# Fitting a minibinder to Cys-tRNA(Pro)/Cys-tRNA(Cys) deacylase

The surface that this binder covers on Cys-tRNA(Pro)/Cys-tRNA(Cys) deacylase is made mostly of loops, with a few residues from helices and strands. It mixes hydrophobic side chains, charges of both signs and exposed backbone. The binder is a 65-residue miniprotein with four helices and a C-terminal loop.

Target sequence: MAKKKKLKKTLVDQILDKAKIAHESLDFNGLDGELPAGIERSSIFKTLALIGDKTGPLIGIVPITEHLSEKKFAKVSANKKVSMIPQKDLEKTTGYIHGANNPVGIRQRHNFPIYIDQVALEMGQMIVSAGELKRSIRIDSQVLADFVSADFADIKE

Starting binder: GKYYYDSPEYREAMLIYLALVVLVDKGIRKTQAEAKEMLKTDPELKEKAMKLYEKYGKDNPEYLF

This is the structural model for those sequences.
Amino acid sequence: MAKKKKLKKTLVDQILDKAKIAHESLDFNGLDGELPAGIERSSIFKTLALIGDKTGPLIGIVPITEHLSEKKFAKVSANKKVSMIPQKDLEKTTGYIHGANNPVGIRQRHNFPIYIDQVALEMGQMIVSAGELKRSIRIDSQVLADFVSADFADIKE
Amino acid sequence: GKYYYDSPEYREAMLIYLALVVLVDKGIRKTQAEAKEMLKTDPELKEKAMKLYEKYGKDNPEYLF
Repeated sequence: MAKKKKLKKTLVDQILDKAKIAHESLDFNGLDGELPAGIERSSIFKTLALIGDKTGPLIGIVPITEHLSEKKFAKVSANKKVSMIPQKDLEKTTGYIHGANNPVGIRQRHNFPIYIDQVALEMGQMIVSAGELKRSIRIDSQVLADFVSADFADIKE
Repeated sequence: GKYYYDSPEYREAMLIYLALVVLVDKGIRKTQAEAKEMLKTDPELKEKAMKLYEKYGKDNPEYLF
């Protein structure tokens, strides 16, 4: 750890700052799996890459406490079938390793369809990876969806 | 499908991910390839990653962040 007193900006933080988009930068290092006060585990979202038979790669974002429903996701994304991308293909497809996958960085490189589970809109805010392990952002759910051109839908089990 | 989460390939990928999580908490940055190799050569790292996998990762490894 290079510095203790000031949180370094991730590339995701820099992208959002340049766009003047309000967010909170979070650092979960050194917490031994515990969450800081004021953060619910269900407000932390995982960014999953899937392959649709009609669309090709697409992105589903659901709480880390839940599983993405491939059946619901296929319906909302106009695919007959969607499948989780094999882990060996994740980084070359999205640019991120498991645990660092995120919609902000993905949109910078790709026009993949992005869907966020509707529960994020109900919560109002959501936490997603900032593109580095143990680094995240907290952001207004609608603001994030607008910035990355994502749709809200019912895609979790 | 559900067999994605039961596959040996998924288990290996999650163990590599959990190794990276353990290392990052120590301030050590490695690539996935390096962590995969370290799982073969560092018994303490392997034991920690396996304990995390057994506790959390079989059912929902993303529950760890």

All structures and binding effects described here are predicted by computation, and none is measured. Each mutant is made from the best design so far, called the reference, and compared with it. Residues belong to the binder unless assigned to the target.

## Y5W, N60Y and F65Y

What happens with Y5W in helix 1 and N60Y and F65Y in the terminal loop? Predicted affinity is lower, so the starting design remains the reference.

F65 rests against target F28, L35 and I44, and its backbone hydrogen-bonds to target K134. Y65 leaves all of these for target L48, perhaps because its hydroxyl suits the hydrophobic patch poorly. Y60 trades a hydrogen bond to the target's I64 backbone for contact with target R41 and T65, while W5 leans on target H67. The binder shifts, and G1 and Y4 each lose a hydrogen bond. No single change can be blamed.

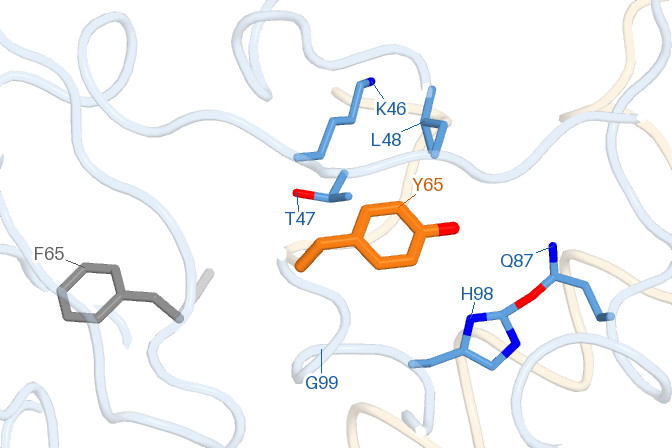
F65Y near target K46, L48 and H98, with the old binder laid onto the new pose, the old side chain gray, the new one orange and target residues blue. The close-ups each come from a single predicted structure, whose polar contacts are dashed; the text goes by what most predictions agree on, which may be fewer bonds.

## L20F, D59K and F65K

How does L20F in helix 2 fare alongside two loop lysines, D59K and F65K? This mutant is far less likely to bind, by the model.

In the reference, L20 touches target L133, D59 grazes target H67, and F65 occupies its hydrophobic patch. The mutant cannot be placed reliably, so its contacts are unknown. A charged lysine is probably a poor substitute for the F65 ring, though the other changes may contribute.

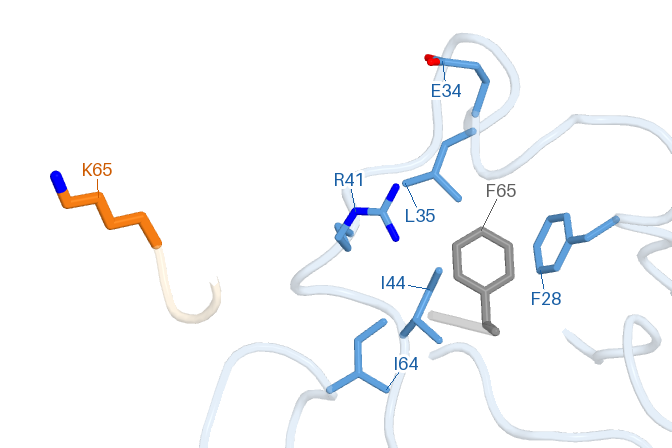
F65K overlaid on the reference pose, near target F28, L35 and I44.

## G1H, Y10H and Y17Q

What follows from G1H at the N-terminus with Y10H and Y17Q in helix 2? Together they are predicted to impair binding severely.

The G1 backbone hydrogen-bonds to target E70, Y10 has no lasting partner, and Y17 lies over target H98, G99 and L133. No dependable complex emerges for the mutant. Losing the broad Y17 ring is one plausible cause.

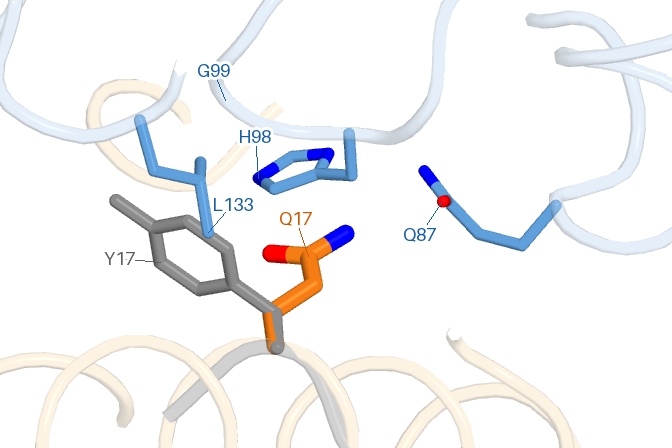
Y17Q overlaid on the reference pose, beside target H98, G99 and L133.

## Q32K, E47K and L64F

And Q32K in helix 3, E47K in helix 4 and L64F in the loop? Predicted affinity is much higher, and all three enter the new reference.

Q32 hydrogen-bonds to target E91, whereas the positive K32 forms a salt bridge with it, still resting on target I97. F64 reaches target D32 and G33, where leucine has no stable contact. Position 47 has no steady partner in either form. Elsewhere, D25 gains hydrogen bonds to the backbone of target L31 and D32, while L20 loosens from target L133. This mutant alone cannot divide the credit.

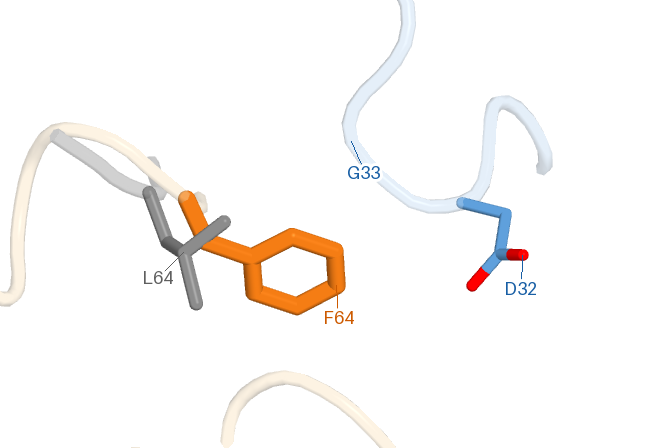
L64F beside target D32 and G33.

## Y10F, D25Q and Y63W

What do Y10F and D25Q in helix 2 do when joined by Y63W in the loop? The result is far inferior by the score.

Y10 only brushes target Q87, but D25 bonds to the backbone of target G30, L31 and D32 and pairs with target K134. Y63 lies against target R41 and T65. Neutral glutamine cannot keep the D25 salt bridge, which may matter, but there is no trustworthy pose in which to check.

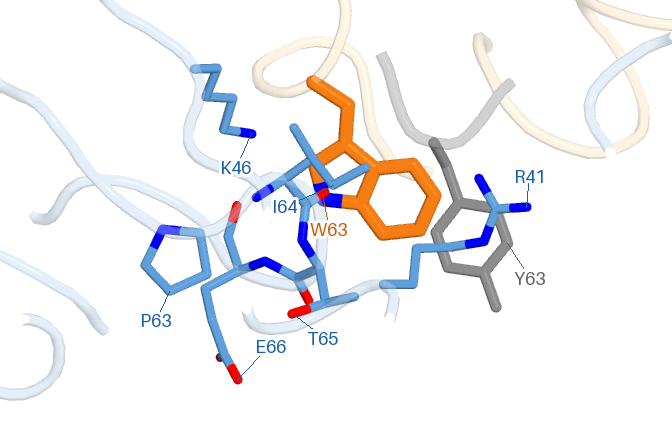
Y63W overlaid on the reference pose, near target R41, I64 and T65.

## Y63E

How does the loop respond to Y63E alone? The change is predicted to impair binding and is set aside.

Glutamate keeps the backbone hydrogen bond to target R41 and the contact with target T65, but lies against target I64 in place of R41. No salt bridge forms. V21 gains contact with target L133. In this version of the loop, the ring's contact with the arginine may be worth more than those gains.

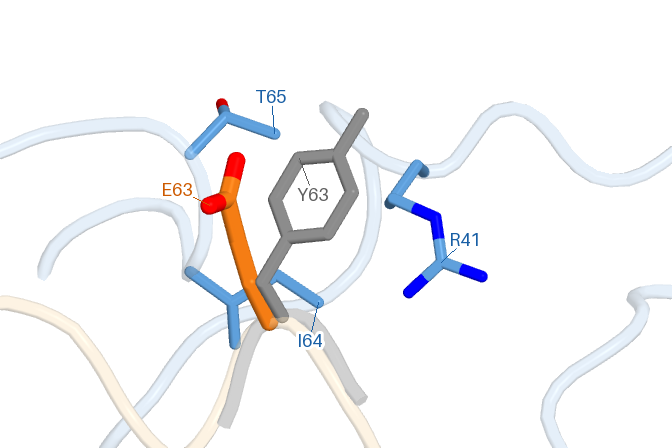
Y63E with target R41, I64 and T65.

## K32Q

What if K32Q restores the original residue in helix 3? Predicted affinity is lower, so lysine stays.

Glutamine still touches target I97 but loses the salt bridge to target E91. The binder's K48 also loses its bridge to target D32, while L20 returns to target L133. This reversal isolates a contribution from K32, most likely through charge pairing.

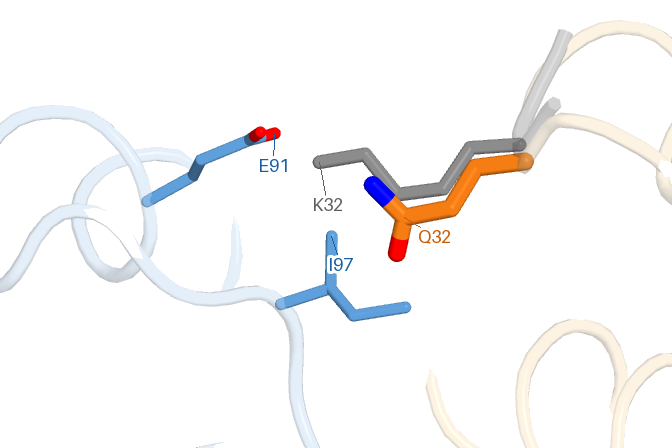
K32Q next to target E91 and I97.

## V21L, Y63F and F64H

Where do V21L in helix 2 and Y63F and F64H in the loop lead? By the model, the mutant is much less likely to bind.

The binder shifts. Position 63 leaves target R41 and T65 for a backbone hydrogen bond to target H98, and position 64 moves from target D32 and G33 to target K46 and G99. L21 settles against target K134, but M14 loses target Q87 and H98, and D25 loses its bond to target L31. The cost may lie in this wider rearrangement.

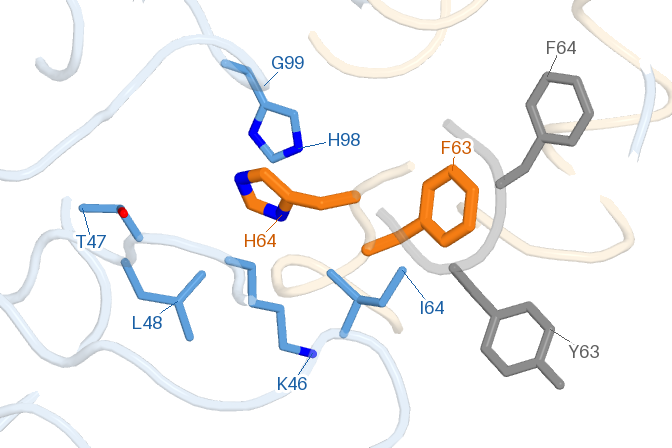
F64H and Y63F near target K46, H98 and G99, with the old binder laid onto the new pose.

## D25E

Does one extra methylene in helix 2, D25E, make a difference? It is predicted to impair binding greatly.

Glutamate keeps the salt bridge to target K134 and the bond to the target's D32 backbone, but loses those to the backbone of target G30 and L31. D59 also loses a backbone bond to target H67. Since the charge is unchanged, reach is the likely explanation: the shorter aspartate holds its carboxylate where the target loop can donate hydrogen bonds.

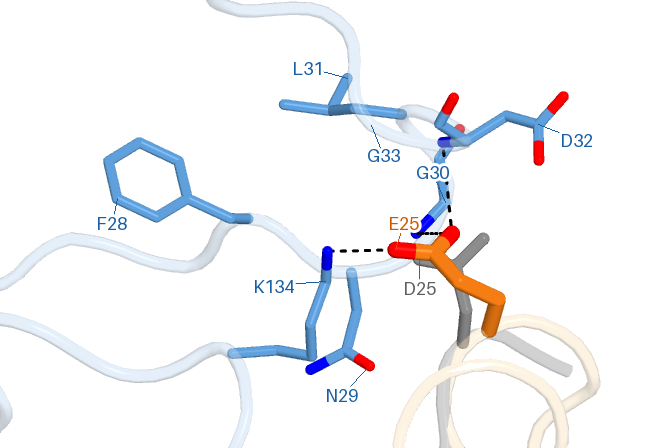
D25E with target G30, L31, D32 and K134.

## Y5E, M14R and L20I

What about Y5E in helix 1 with M14R and L20I in helix 2? Predicted affinity is far lower.

Y5 and L20 only skim the target, whereas M14 nestles against target Q87 and H98. Arginine puts a charge where a flexible nonpolar chain fits, making it a reasonable suspect. With three changes and no reliable pose, that remains a guess.

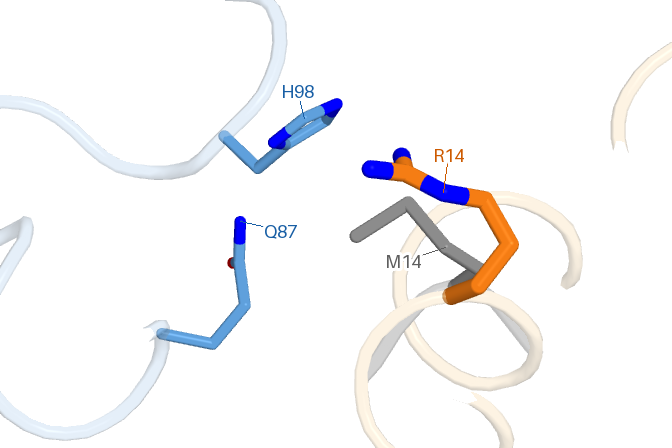
M14R overlaid on the reference pose, beside target Q87 and H98.

## E62I, Y63E and F64L

How do three adjacent loop changes, E62I, Y63E and F64L, turn out? The mutant is superior by the score and becomes the reference.

E62 lies against target K46, I64 and H98, whereas I62 holds target H98 through a backbone hydrogen bond. E63 leaves target R41 and T65 and takes over target K46 and I64, where the lysine may suit its charge. L64 gives up target D32 and G33. P61 gains contact with target L48 and H98, Y4 switches its hydrogen bond to the target's Q87 backbone, and K48 loses its salt bridge.

Y63E is unfavorable alone, so its effect may depend on its neighbors, or they may simply outweigh it.

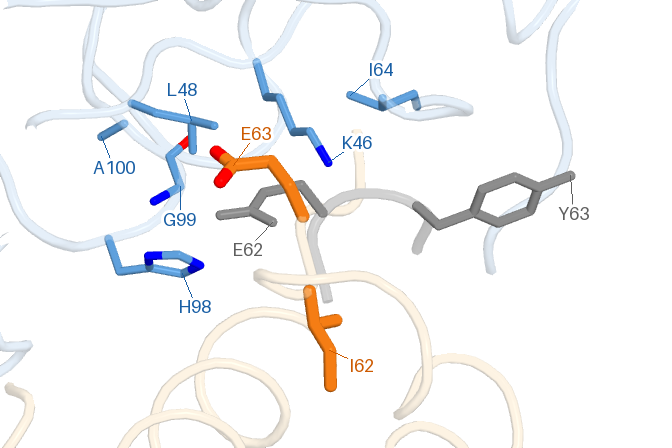
Y63E and E62I near target K46, I64 and H98, with the old binder laid onto the new pose.

## Y17W

What does a larger ring, Y17W, do in helix 2? It makes the design far less likely to bind, by the model.

Tryptophan keeps contact with target H98 and G99, adds a hydrogen bond to that histidine's backbone, and loses target L133. These modest differences do not fully explain so large an effect, though the bulkier ring may fit poorly.

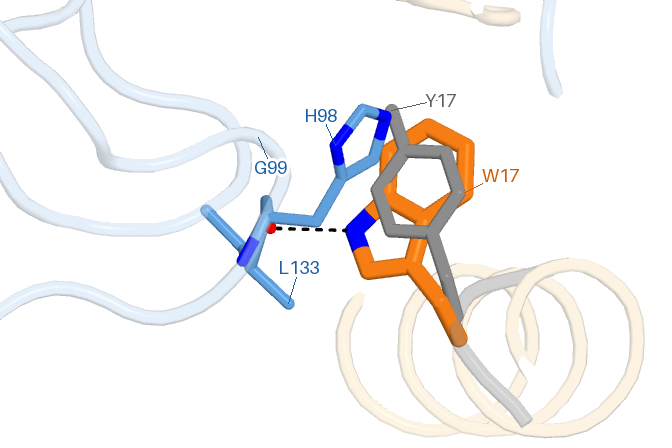
Y17W with target H98, G99 and L133.

## I62M

Are two hydrophobic loop residues interchangeable, as in I62M? This mutant is far inferior by the score.

I62 meets target H98 through its backbone, which methionine also has, yet no convincing pose is found. The contacts leave this unexplained. Possibly the branched isoleucine helps shape the loop.

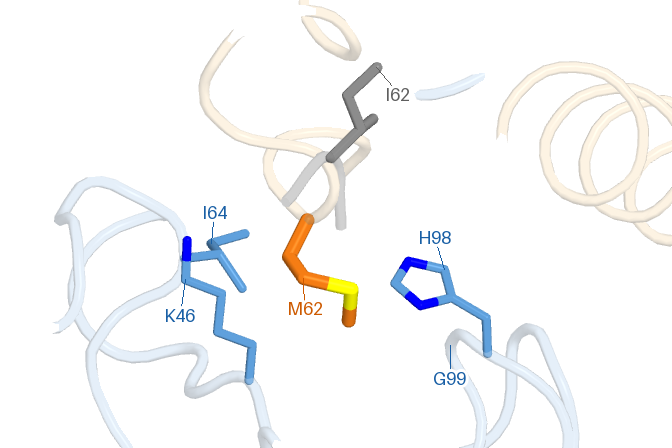
I62M overlaid on the reference pose, near target K46, I64 and H98.

## F65S

What becomes of the design with F65S at the C-terminus? Predicted affinity is much lower.

F65 covers target F28, G33, E34, L35 and I44. Small, polar serine probably cannot replace that hydrophobic contact, and the mutant has no well-defined placement. Here position 65 is isolated, and the result agrees with the mutants carrying tyrosine or lysine there.

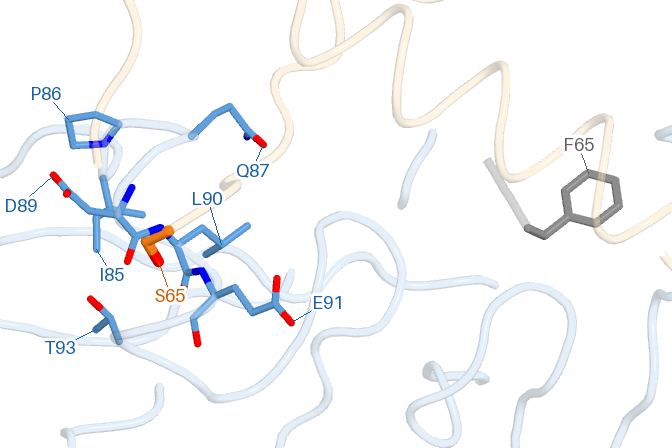
F65S overlaid on the reference pose, with target I85, P86, Q87 and E91 among the residues drawn.

## E9R

How does a charge reversal in helix 2, E9R, play out? It is predicted to impair binding sharply.

E9 makes only glancing contact with target P86, Q87 and K88, so there is little to lose directly, yet the mutant cannot be positioned with confidence. Repulsion between arginine and target K88 is a possible reason.

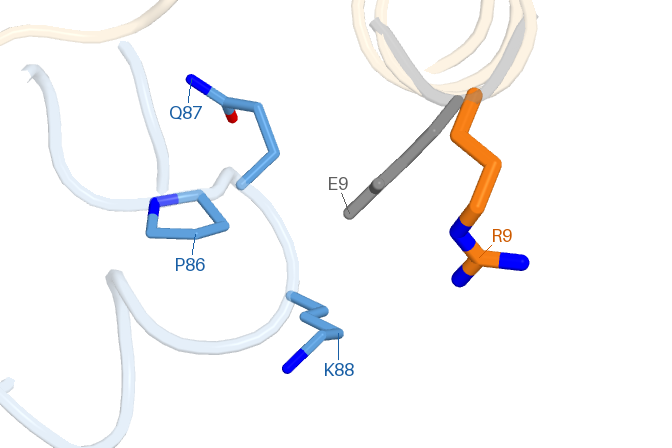
E9R overlaid on the reference pose, near target P86, Q87 and K88.

## V24L, Y56H and K58N

What comes of V24L in helix 2, Y56H in helix 4 and K58N in the loop? By the score, the combination is greatly inferior.

V24 sits against target L133 and K134, Y56 brushes target R41, and the K58 backbone bonds to target H67. Leucine might crowd the valine's site, but the mutant's pose is too uncertain to show this, and any of the three could be responsible.

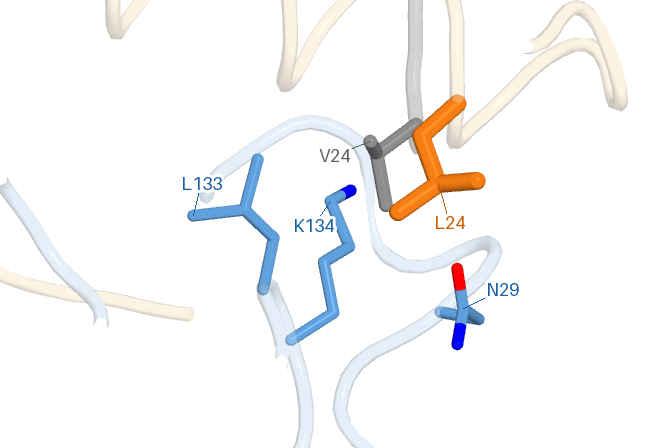
V24L with target N29, L133 and K134.

## D59I

What if D59I swaps a loop charge for a hydrophobic side chain? The change is predicted to improve binding and joins the reference.

Aspartate hardly reaches target H67, whereas isoleucine lies along target T65, E66 and H67. Next door, N60 gains a backbone hydrogen bond to target H67. Closer packing probably helps, as may removing a negative charge near target E66.

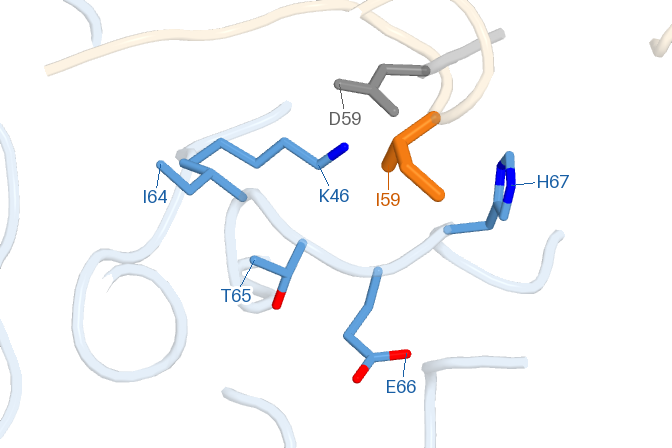
D59I alongside target T65, E66 and H67.

## E9Q

And a neutral amide in helix 2, E9Q? Predicted affinity is essentially unchanged, and the reference keeps glutamate.

Q9 has no persistent contact, while E9 only grazes target P86, Q87 and K88. The negative charge thus seems dispensable, suggesting that the E9R penalty comes from arginine's positive charge or size.

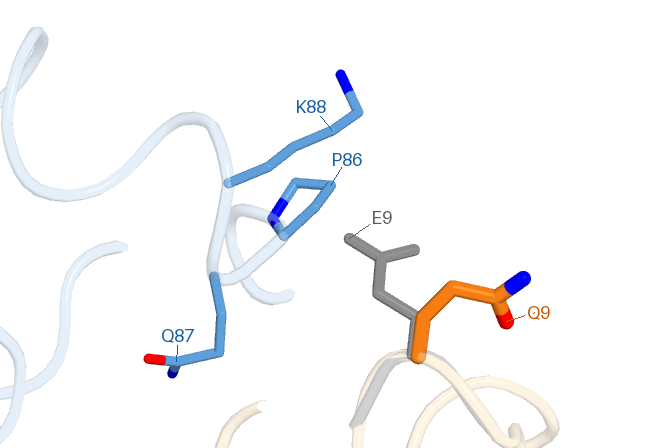
E9Q near target P86, Q87 and K88.

## What this target wants from a binder

The best design is the D59I mutant, which also carries Q32K, E47K, E62I and Y63E, with position 64 back to leucine. Its predicted affinity is far higher than the starting design's, and its interface is modelled with confidence.

Final binder: GKYYYDSPEYREAMLIYLALVVLVDKGIRKTKAEAKEMLKTDPELKKKAMKLYEKYGKINPIELF

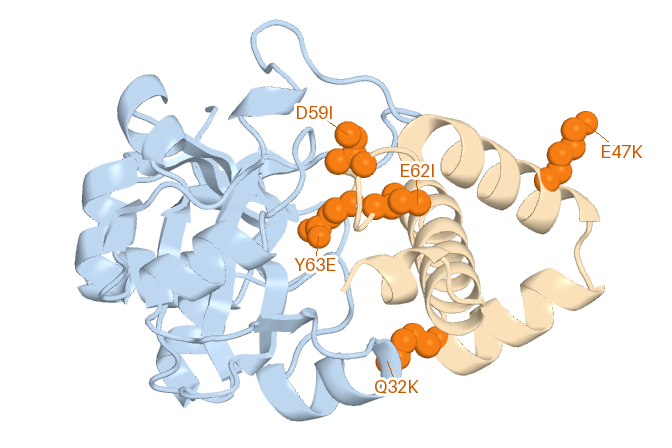
The whole final complex, with the target pale blue, the binder pale orange and side chains that differ from the start as orange spheres.

In the helices, the predictions favor a short acid, D25, that meets both the backbone of target G30 to D32 and target K134, and a positive K32 opposite target E91. They prefer tyrosine at position 17, over target H98 and G99. Y4, M14 and V24 add packing, though none is tested alone, and K47 has no demonstrated role.

In the loop, they favor phenylalanine at position 65 against target F28, L35 and I44, and hydrophobic I59 along target T65 to H67. I62 and E63 are favored as part of a combination that, with P61, lays the loop across target K46, L48 and H98.

The predictions argue against lengthening D25, enlarging Y17, replacing I62 with methionine, making position 65 polar or putting arginine at position 9. On this surface, keeping a side chain's charge or hydrophobicity often appears insufficient unless its length and shape also fit.